# Reading a minibinder's interface with ribosomal protein uL14

An arginine, long and positively charged, stands beside a patch of valine and isoleucine side chains on the strands of uL14, a protein of the large ribosomal subunit of Mesomycoplasma hyopneumoniae. This surface is the target of a 63-residue helical minibinder. Every structure and binding outcome here is a computed prediction, not a measurement.

Target sequence: MLQELSRLNVADNTGAKIVGVIRNLGGSVKKTSNIGDIVVVSVKKAIPNGMLKEGQVVKALIVRSTYGLRRKNGTHIKFDDNAVVIIKEDGTPRGTRVFGPIAREIREKGYLKIASLAQEVL

Starting binder: AEESIRIIEDILRTDTTRDTLRDLLYTLITFRTTIRRTTTDTTTTRTILRRIDRLRTRIIKLL

Modelled complex:
């Protein structure tokens, strides 16, 4: 589970490399987030001349977590890192590529464009 | 630049922890430096920097 001030990898080509969680969106009592949740993040590290710069504040979708998810069939899936995809206000990706695997829950929640950019959906 | 300021304004309309307020101050300092380094000094740039400074002052009052 991801709390405020957690650091996350960025799994897209926006130029942001590391972001920090400012706010877990989803209600006033929500203190943690996981795969499929939207968070407000600040860019902590970025490449030179990328789309996003250090200090920018944007919304992002969590696509991988080391905590993982329990699925209905009793299976628990986990990923090797915590990662986000940077999104626009309408929930579509800001970048044009998604790196690494994403959870299939992303497609199930309706993030079809993000899922289509991923090389592997687990 | 406008998107980041709007999102921060929205955050400040709700209850925000002291740790998050401190992180936002640091974030705004970083953002201000980024804007100065990467943009030309225009009226629009000056307006954005003033909005950032007002947000920093507002956050300090909340601490």
């Amino acid at each position: 589970m991801l709390q405020e001030l957690s650091r996350l990898n960025v799994a897209d080509n926006t130029g942001a490399k590391i972001v920090g969680v400012i706010r877990n969106l989803g209600g006033s009592v929500k203190k943690t987030s996981n795969i499929g949740d939207i968070v407000v993040v600040s860019v902590k590290k970025a490449i030179p001349n990328g789309m996003l710069k250090e200090g920018q504040v944007v919304k992002a979708l969590i696509v991988r977590s080391t905590y993982g998810l329990r699925r209905k069939n009793g299976t628990h899936i986990k990923f090797d890192d915590n990662a986000v995809v940077i999104i626009k206000e309408d929930g579509t990706p800001r970048g044009t590529r998604v790196f690494g695997p994403i959870a299939r829950e992303i497609r199930e929640k309706g993030y079809l464009k993000i899922a289509s950019l991923a090389q592997e959906v687990l | 630049a406008e998107e980041s300021i709007r999102i921060i304004e929205d955050i400040l309309r709700t209850d925000t922890t002291r740790d998050t307020l401190r992180d936002l101050l640091y974030t705004l300092i970083t953002f201000r430096t980024t804007i100065r380094r990467t943009t030309t000094d225009t009226t629009t740039t000056r307006t954005i920097l003033r909005r950032i400074d007002r947000l920093r002052t507002r956050i300090i009052k909340l601490l």

Each variant is compared with its parent, the best design so far. Target residues are always identified as such; all others belong to the binder.

## Helix 2 and its neighbors

Asp23 touches target Leu5 and forms a salt bridge with target Lys44, while Leu24 rests on target Ile22. How does binding shift, if at all, with Asp23→Tyr and Leu24→Trp in helix 2?

Predicted binding drops sharply, and no reliable bound arrangement emerges. Two bulky rings may not fit here, though neither swap can be blamed alone.

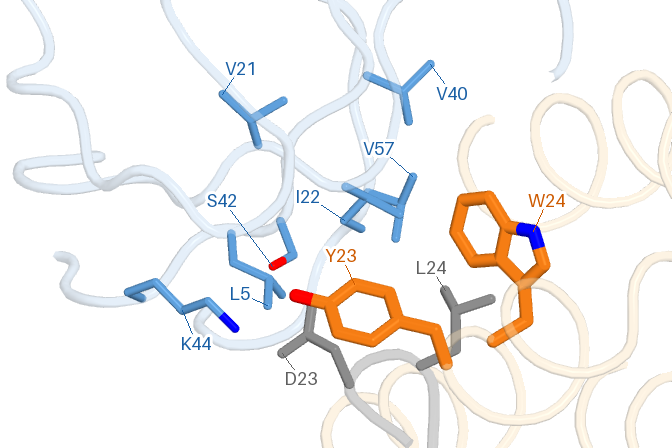
Asp23→Tyr and Leu24→Trp near target Leu5, Ile22 and Lys44, with old side chains gray, new ones orange and target residues blue. Dashes in these pictures mark polar contacts in a single prediction; the text follows the consensus of the predictions, so the two can differ.

After Asp23→Glu alone, which lengthens that partner of target Lys44, does the binder hold more or less avidly?

Apparently neither: modelled binding is about the same, and the parent stays. Glutamate keeps the charge and both of aspartate's contacts.

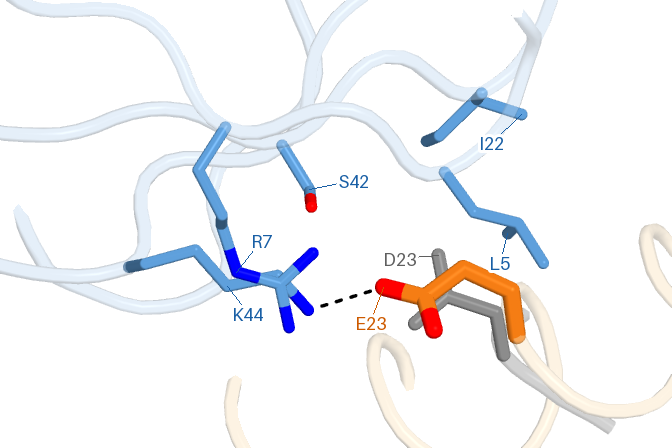
Asp23→Glu beside target Leu5 and Lys44.

Ser4 in helix 1 hydrogen-bonds to the backbone of target Val57, loop residue Thr16 bonds to target Arg23, and Thr27 in helix 2 lies against target Ser42 and Gly55. Are Ser4→Thr, Thr16→Asn and Thr27→Ile tolerated together?

No, predicted affinity falls. Thr4 keeps its bond, Asn16 has no lasting contact, and Ile27 trades target Gly55 for target Ile22. Leu24 loses that same isoleucine and Asp23 its salt bridge, suggesting that helix 2 sits differently.

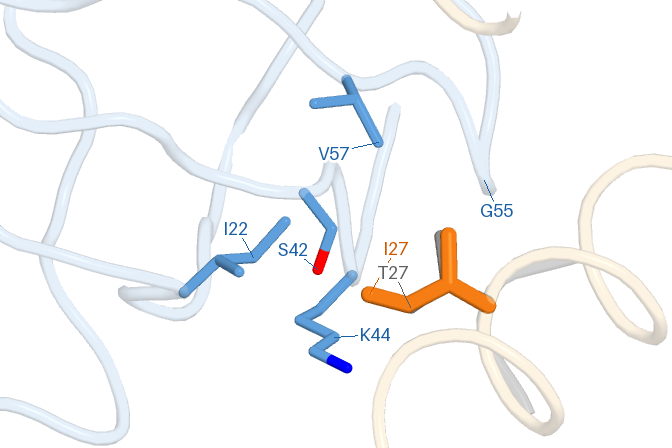
Thr27→Ile among target Ile22, Ser42 and Gly55.

Next to Thr16 and its bond to target Arg23, Thr17 grazes target Glu4; Leu24 meets target Ile22. Would Thr16→Val, Thr17→Ser and Leu24→Ile make binding weaker or stronger?

Probably neither; the prediction is roughly equal, and the parent stays. Ser17 and Ile24 preserve the old contacts. Val16 cannot make threonine's side-chain hydrogen bond, so that bond appears dispensable.

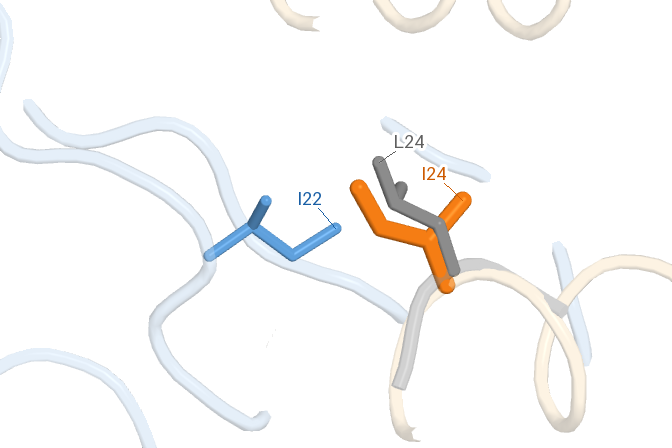
Leu24→Ile against target Ile22.

## The charged residues around helix 2

Thr20, early in helix 2, hydrogen-bonds to target Glu4. Which way, if any, does Thr20→Glu move binding?

Upward, in the model, and this variant becomes the parent. Glu20 forms a salt bridge with target Arg23. That pairing apparently outweighs the loss of Thr16's bond to the arginine and Asp23's bridge to target Lys44.

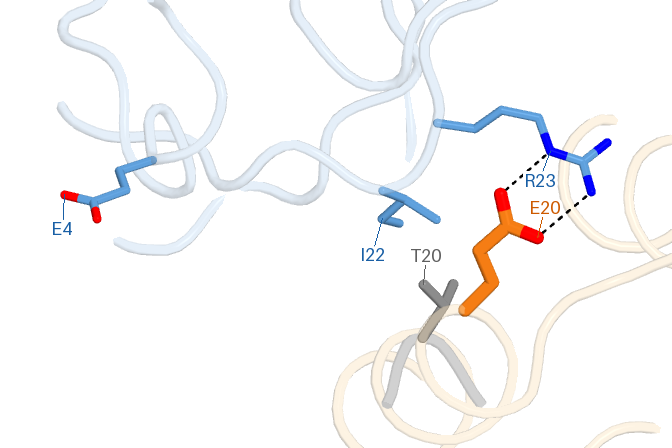
Thr20→Glu near target Glu4, Ile22 and Arg23.

Asp23 now only brushes target Val21, while Phe31, farther along helix 2, covers target Gly55 and Gln56. After Asp23→Glu and Phe31→Leu, is binding more or less avid?

More avid, by prediction, and both swaps carry forward. Glu23 bridges to target Lys44, hydrogen-bonds to target Ser42 and touches target Leu5 and Ile22; Leu31 keeps the ring's partners. Glutamate's reach, neutral earlier, may matter with Glu20 present, but leucine could also contribute.

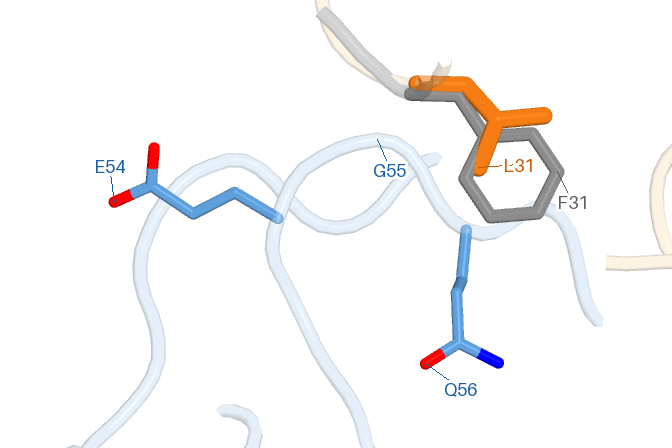
Phe31→Leu over target Glu54, Gly55 and Gln56.

Thr16 skims target Arg23, Glu20 pairs with it, and Asp19 sits near the like charge of target Glu4. Can the binder take Thr16→Asp, Asp19→Arg and Glu20→Tyr without losing affinity?

No, the predicted loss is large. Asp16 has no stable partner, and Tyr20 scarcely reaches target Ile22. New salt bridges, from Arg19 to target Glu4 and Asp15 to target Arg23, seem unable to replace Glu20's.

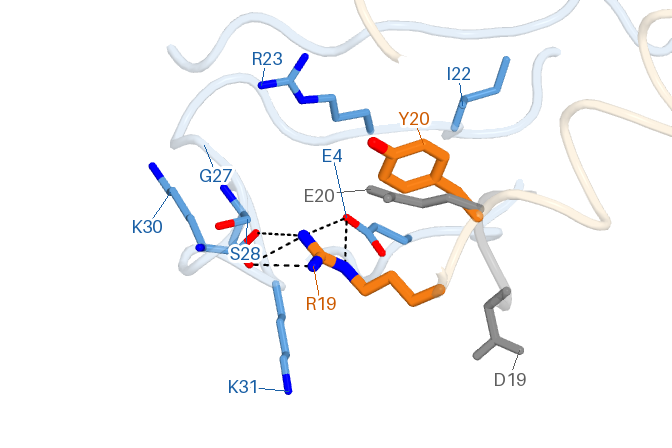
Asp19→Arg and Glu20→Tyr near target Glu4, Ile22, Arg23 and Ser28.

Thr34, late in helix 2, touches target Lys53 and hydrogen-bonds to the backbone of target Glu54. Would the Thr34→Arg variant bind more weakly or more strongly?

More weakly, the model suggests. Arg34 keeps both contacts, but Leu31 comes away from target Gly55 and Gln56, so the cost may arise one helical turn away.

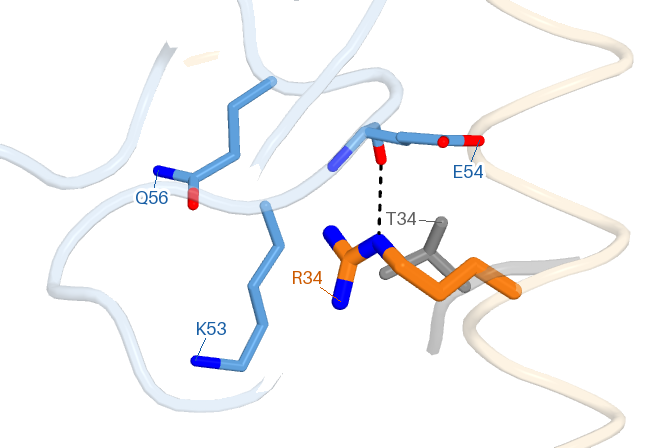
Thr34→Arg beside target Lys53 and Glu54.

## Both helices along the target's strands

Ile8 in helix 1 leans on target Val57 and Leu24 on target Ile22, while loop residue Thr40 makes no regular contact. How does binding respond to Ile8→Val, Leu24→Ile and Thr40→Pro?

It is predicted to rise, and all three swaps enter the parent. Val8 only grazes target Val57, Ile24 keeps its partner, and Pro40 remains off the interface. These contacts do not explain the gain.

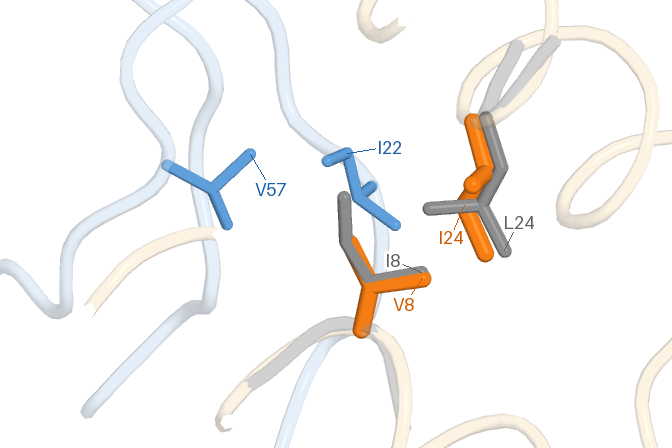
Leu24→Ile and Ile8→Val with target Ile22 and Val57.

Ser4 nestles against target Val57 and bonds to its backbone. After Ser4→Glu, does the binder hold more or less tightly?

Far less tightly, in the prediction. The glutamate hydrogen-bonds to target Gln56 instead, Ile7 leaves target Val40 and Val58, and Glu3 loses its bridge to target Arg94. The longer side chain probably displaces helix 1.

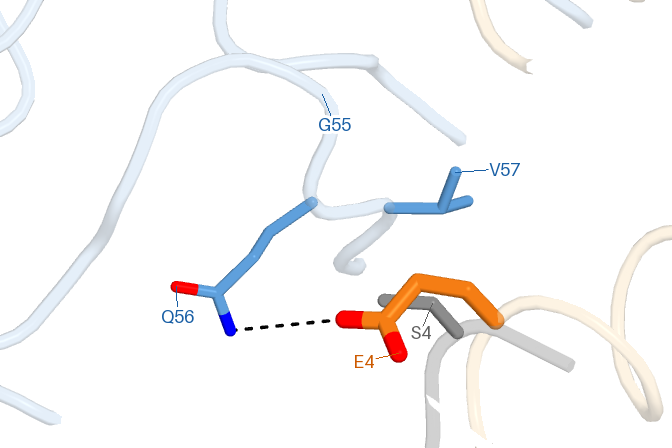
Ser4→Glu next to target Gln56 and Val57.

Loop residue Thr14 bonds to target Arg23, Leu31 covers target Gly55 and Gln56, and Thr34 bonds to the backbone of target Glu54. Are Thr14→Gln, Leu31→Asn and Thr34→Tyr tolerated?

No, computed affinity falls steeply. Gln14 retains its bond, Asn31 bonds to the backbone of target Gly55 but leaves target Gln56, and Tyr34 touches target Lys53 without the old backbone bond. The helix 2 swaps look the likelier causes.

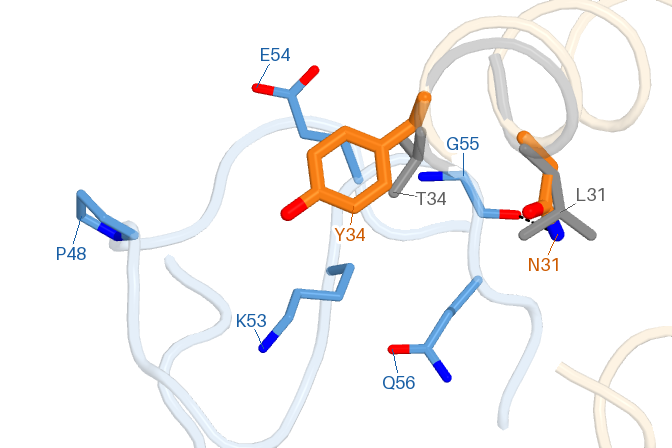
Leu31→Asn and Thr34→Tyr along target Lys53 through Gln56.

Would Leu31→Ile alone, at that contact with target Gly55 and Gln56, weaken or strengthen binding?

It is expected to weaken it greatly. Ile31 holds only target Gly55, Thr27 loses that glycine, and Ile7 loses target Val58. Branching closer to the backbone may spoil the fit despite the same size and similar hydrophobicity.

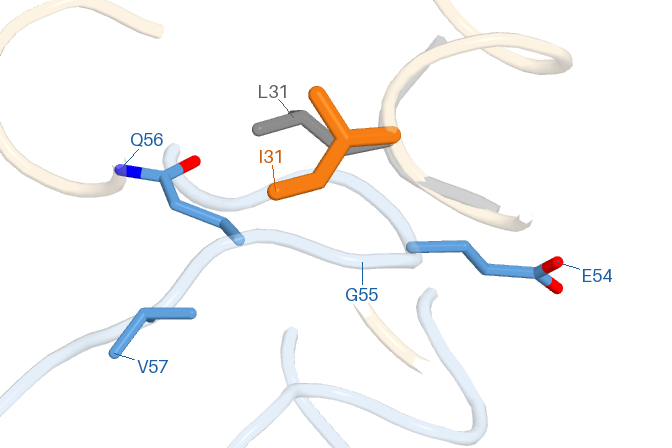
Leu31→Ile over target Gly55 and Gln56.

Val8 lightly touches target Val57, and Leu31 lies on the two target residues before it. What shift, if any, follows Val8→Glu and Leu31→Pro?

A large downward one is predicted, with no dependable placement of the binder. Proline may disrupt helix 2, although a charge beside target Val57 could also hurt.

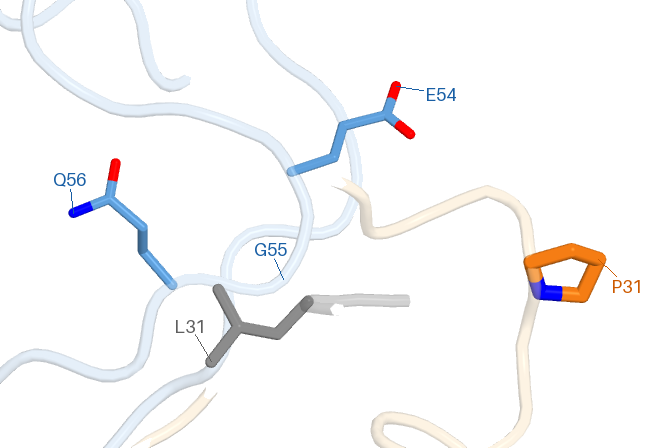
Leu31→Pro, laid onto the parent's pose, near target Gly55 and Gln56.

## Near the target's arginines

Glu20 pairs with target Arg23. After Glu20→Trp, is the target bound more or less avidly?

Much less avidly, according to the model. Trp20 hydrogen-bonds to target Glu4 and touches target Ile22, while Thr27 loses a hydrogen bond to target Ser42. Added surface seems a poor exchange for the salt bridge.

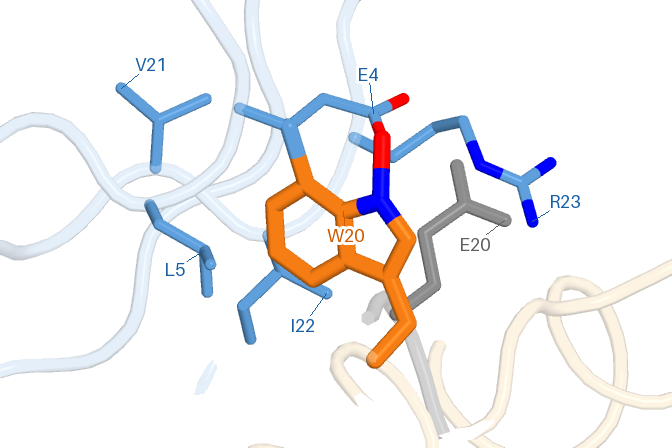
Glu20→Trp among target Glu4, Ile22 and Arg23.

Glu3 in helix 1 forms a salt bridge with target Arg94. Is Glu3→Gln tolerated without loss of affinity?

Yes, predicted affinity is about unchanged, and the parent stays. Gln3 merely skims target Glu89 and Arg94. Perhaps the bridge is worth little because the acidic target Glu89 lies nearby.

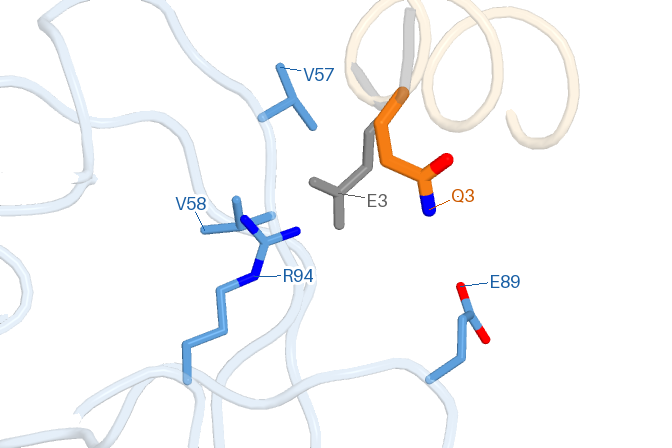
Glu3→Gln near target Glu89 and Arg94.

Loop residue Asp15 makes a backbone hydrogen bond with target Arg23, Glu20's partner. Would Asp15→Asn with Glu20→Trp bind more weakly or more strongly than the parent?

Far more weakly, by prediction. Asn15 keeps the backbone bond, and Trp20 spreads over target Glu4, Val21, Ile22 and Arg23. The missing charge pair is again the likely cause.

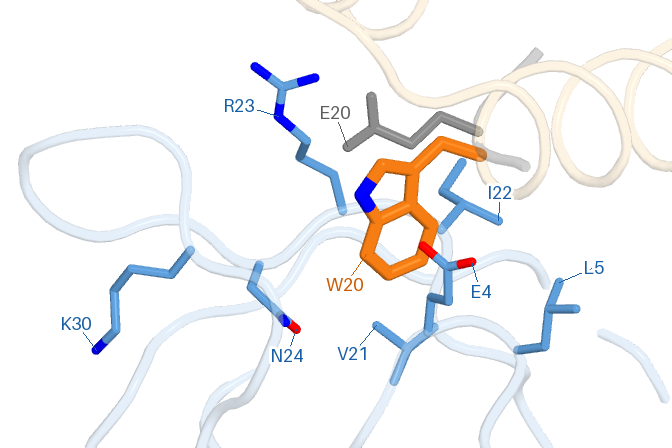
Glu20→Trp with target Glu4, Val21, Ile22 and Arg23.

## Across the binding face

Ile11 in helix 1 contacts target Arg23 and Val40, Thr27 bonds to target Ser42, and Leu31 covers target Gly55 and Gln56. Where do Ile11→Glu, Thr27→Leu and Leu31→Phe take binding?

Sharply downward in the model, which finds no convincing complex. Earlier parents accommodated Phe31, so suspicion falls more on the charge at position 11 or the bulk at 27.

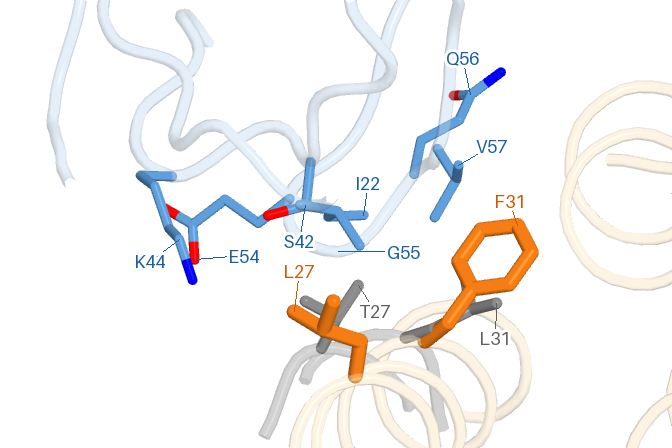
Thr27→Leu and Leu31→Phe near target Ser42, Gly55 and Gln56.

Asp15 and Glu20 both engage target Arg23, while Leu31 meets target Gly55 and Gln56. After Asp15→Tyr, Glu20→Trp and Leu31→Ser, is binding tighter or looser?

Much looser, as computed. Tyr15 preserves the backbone bond, Trp20 touches the arginine without a salt bridge, and Ser31 bonds to the backbone of target Gly55 but misses target Gln56. Trp20 was costly alone, so the other swaps' shares are unclear.

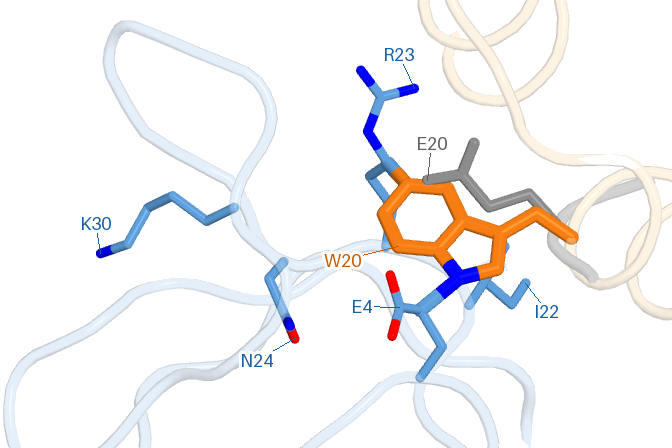
Glu20→Trp beside target Glu4, Ile22 and Arg23.

Ser4 bonds to target Val57, Ile7 spans target Val40, Val57 and Val58, and Thr30 in helix 2 rests on target Glu54 and Gly55. Does affinity withstand Ser4→Thr, Ile7→Thr and Thr30→Ile?

No, it is predicted to decline. Thr4 and Ile30 keep the old contacts, but Thr7 reaches only target Val57, Ile11 loses both partners, and Leu31 loses target Gln56. Thinner hydrophobic packing along helix 1 is a plausible reason.

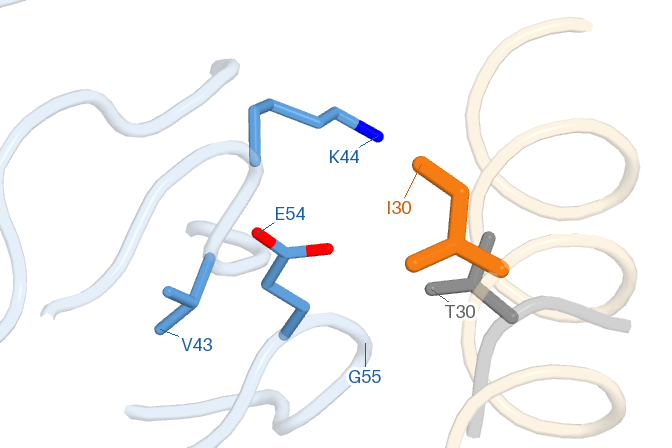
Thr30→Ile near target Lys44, Glu54 and Gly55.

## The whole interface

The best design carries Ile8→Val, Thr20→Glu, Asp23→Glu, Leu24→Ile, Phe31→Leu and Thr40→Pro. It is predicted to bind far better than the starting binder, through a confidently modelled interface.

Its sequence: AEESIRIVEDILRTDTTRDELREILYTLITLRTTIRRTTPDTTTTRTILRRIDRLRTRIIKLL

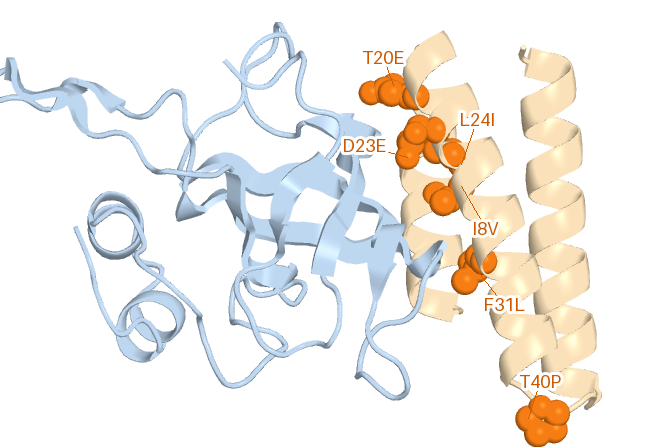
The final complex, with the target pale blue, the binder pale orange and side chains that differ from the start as orange spheres.

The predictions favor a hydrophobic center flanked by matched charges. Ile7 and Ile11 cover the target's valine patch, and leucine or isoleucine at position 24 meets target Ile22. Glutamate at 20, paired with target Arg23, has the clearest support. Glutamate at 23 reaches target Lys44, though its benefit appears only alongside another swap. The charge at position 3 seems optional.

Close to the target's backbone, the models prefer small hydroxyl side chains: serine at 4 for target Val57, threonine at 27 for target Ser42 and Gly55, and threonine at 34 for target Glu54. At 31 they favor leucine, lying across target Gly55 and Gln56. They disfavor aromatic rings at 20, glutamate at 4, arginine at 34 and isoleucine at 31. Less certainly, because those swaps come in groups, they also argue against polar residues at 7, 11 and 31, larger hydrophobic ones at 27, paired rings at 23 and 24, and proline within helix 2.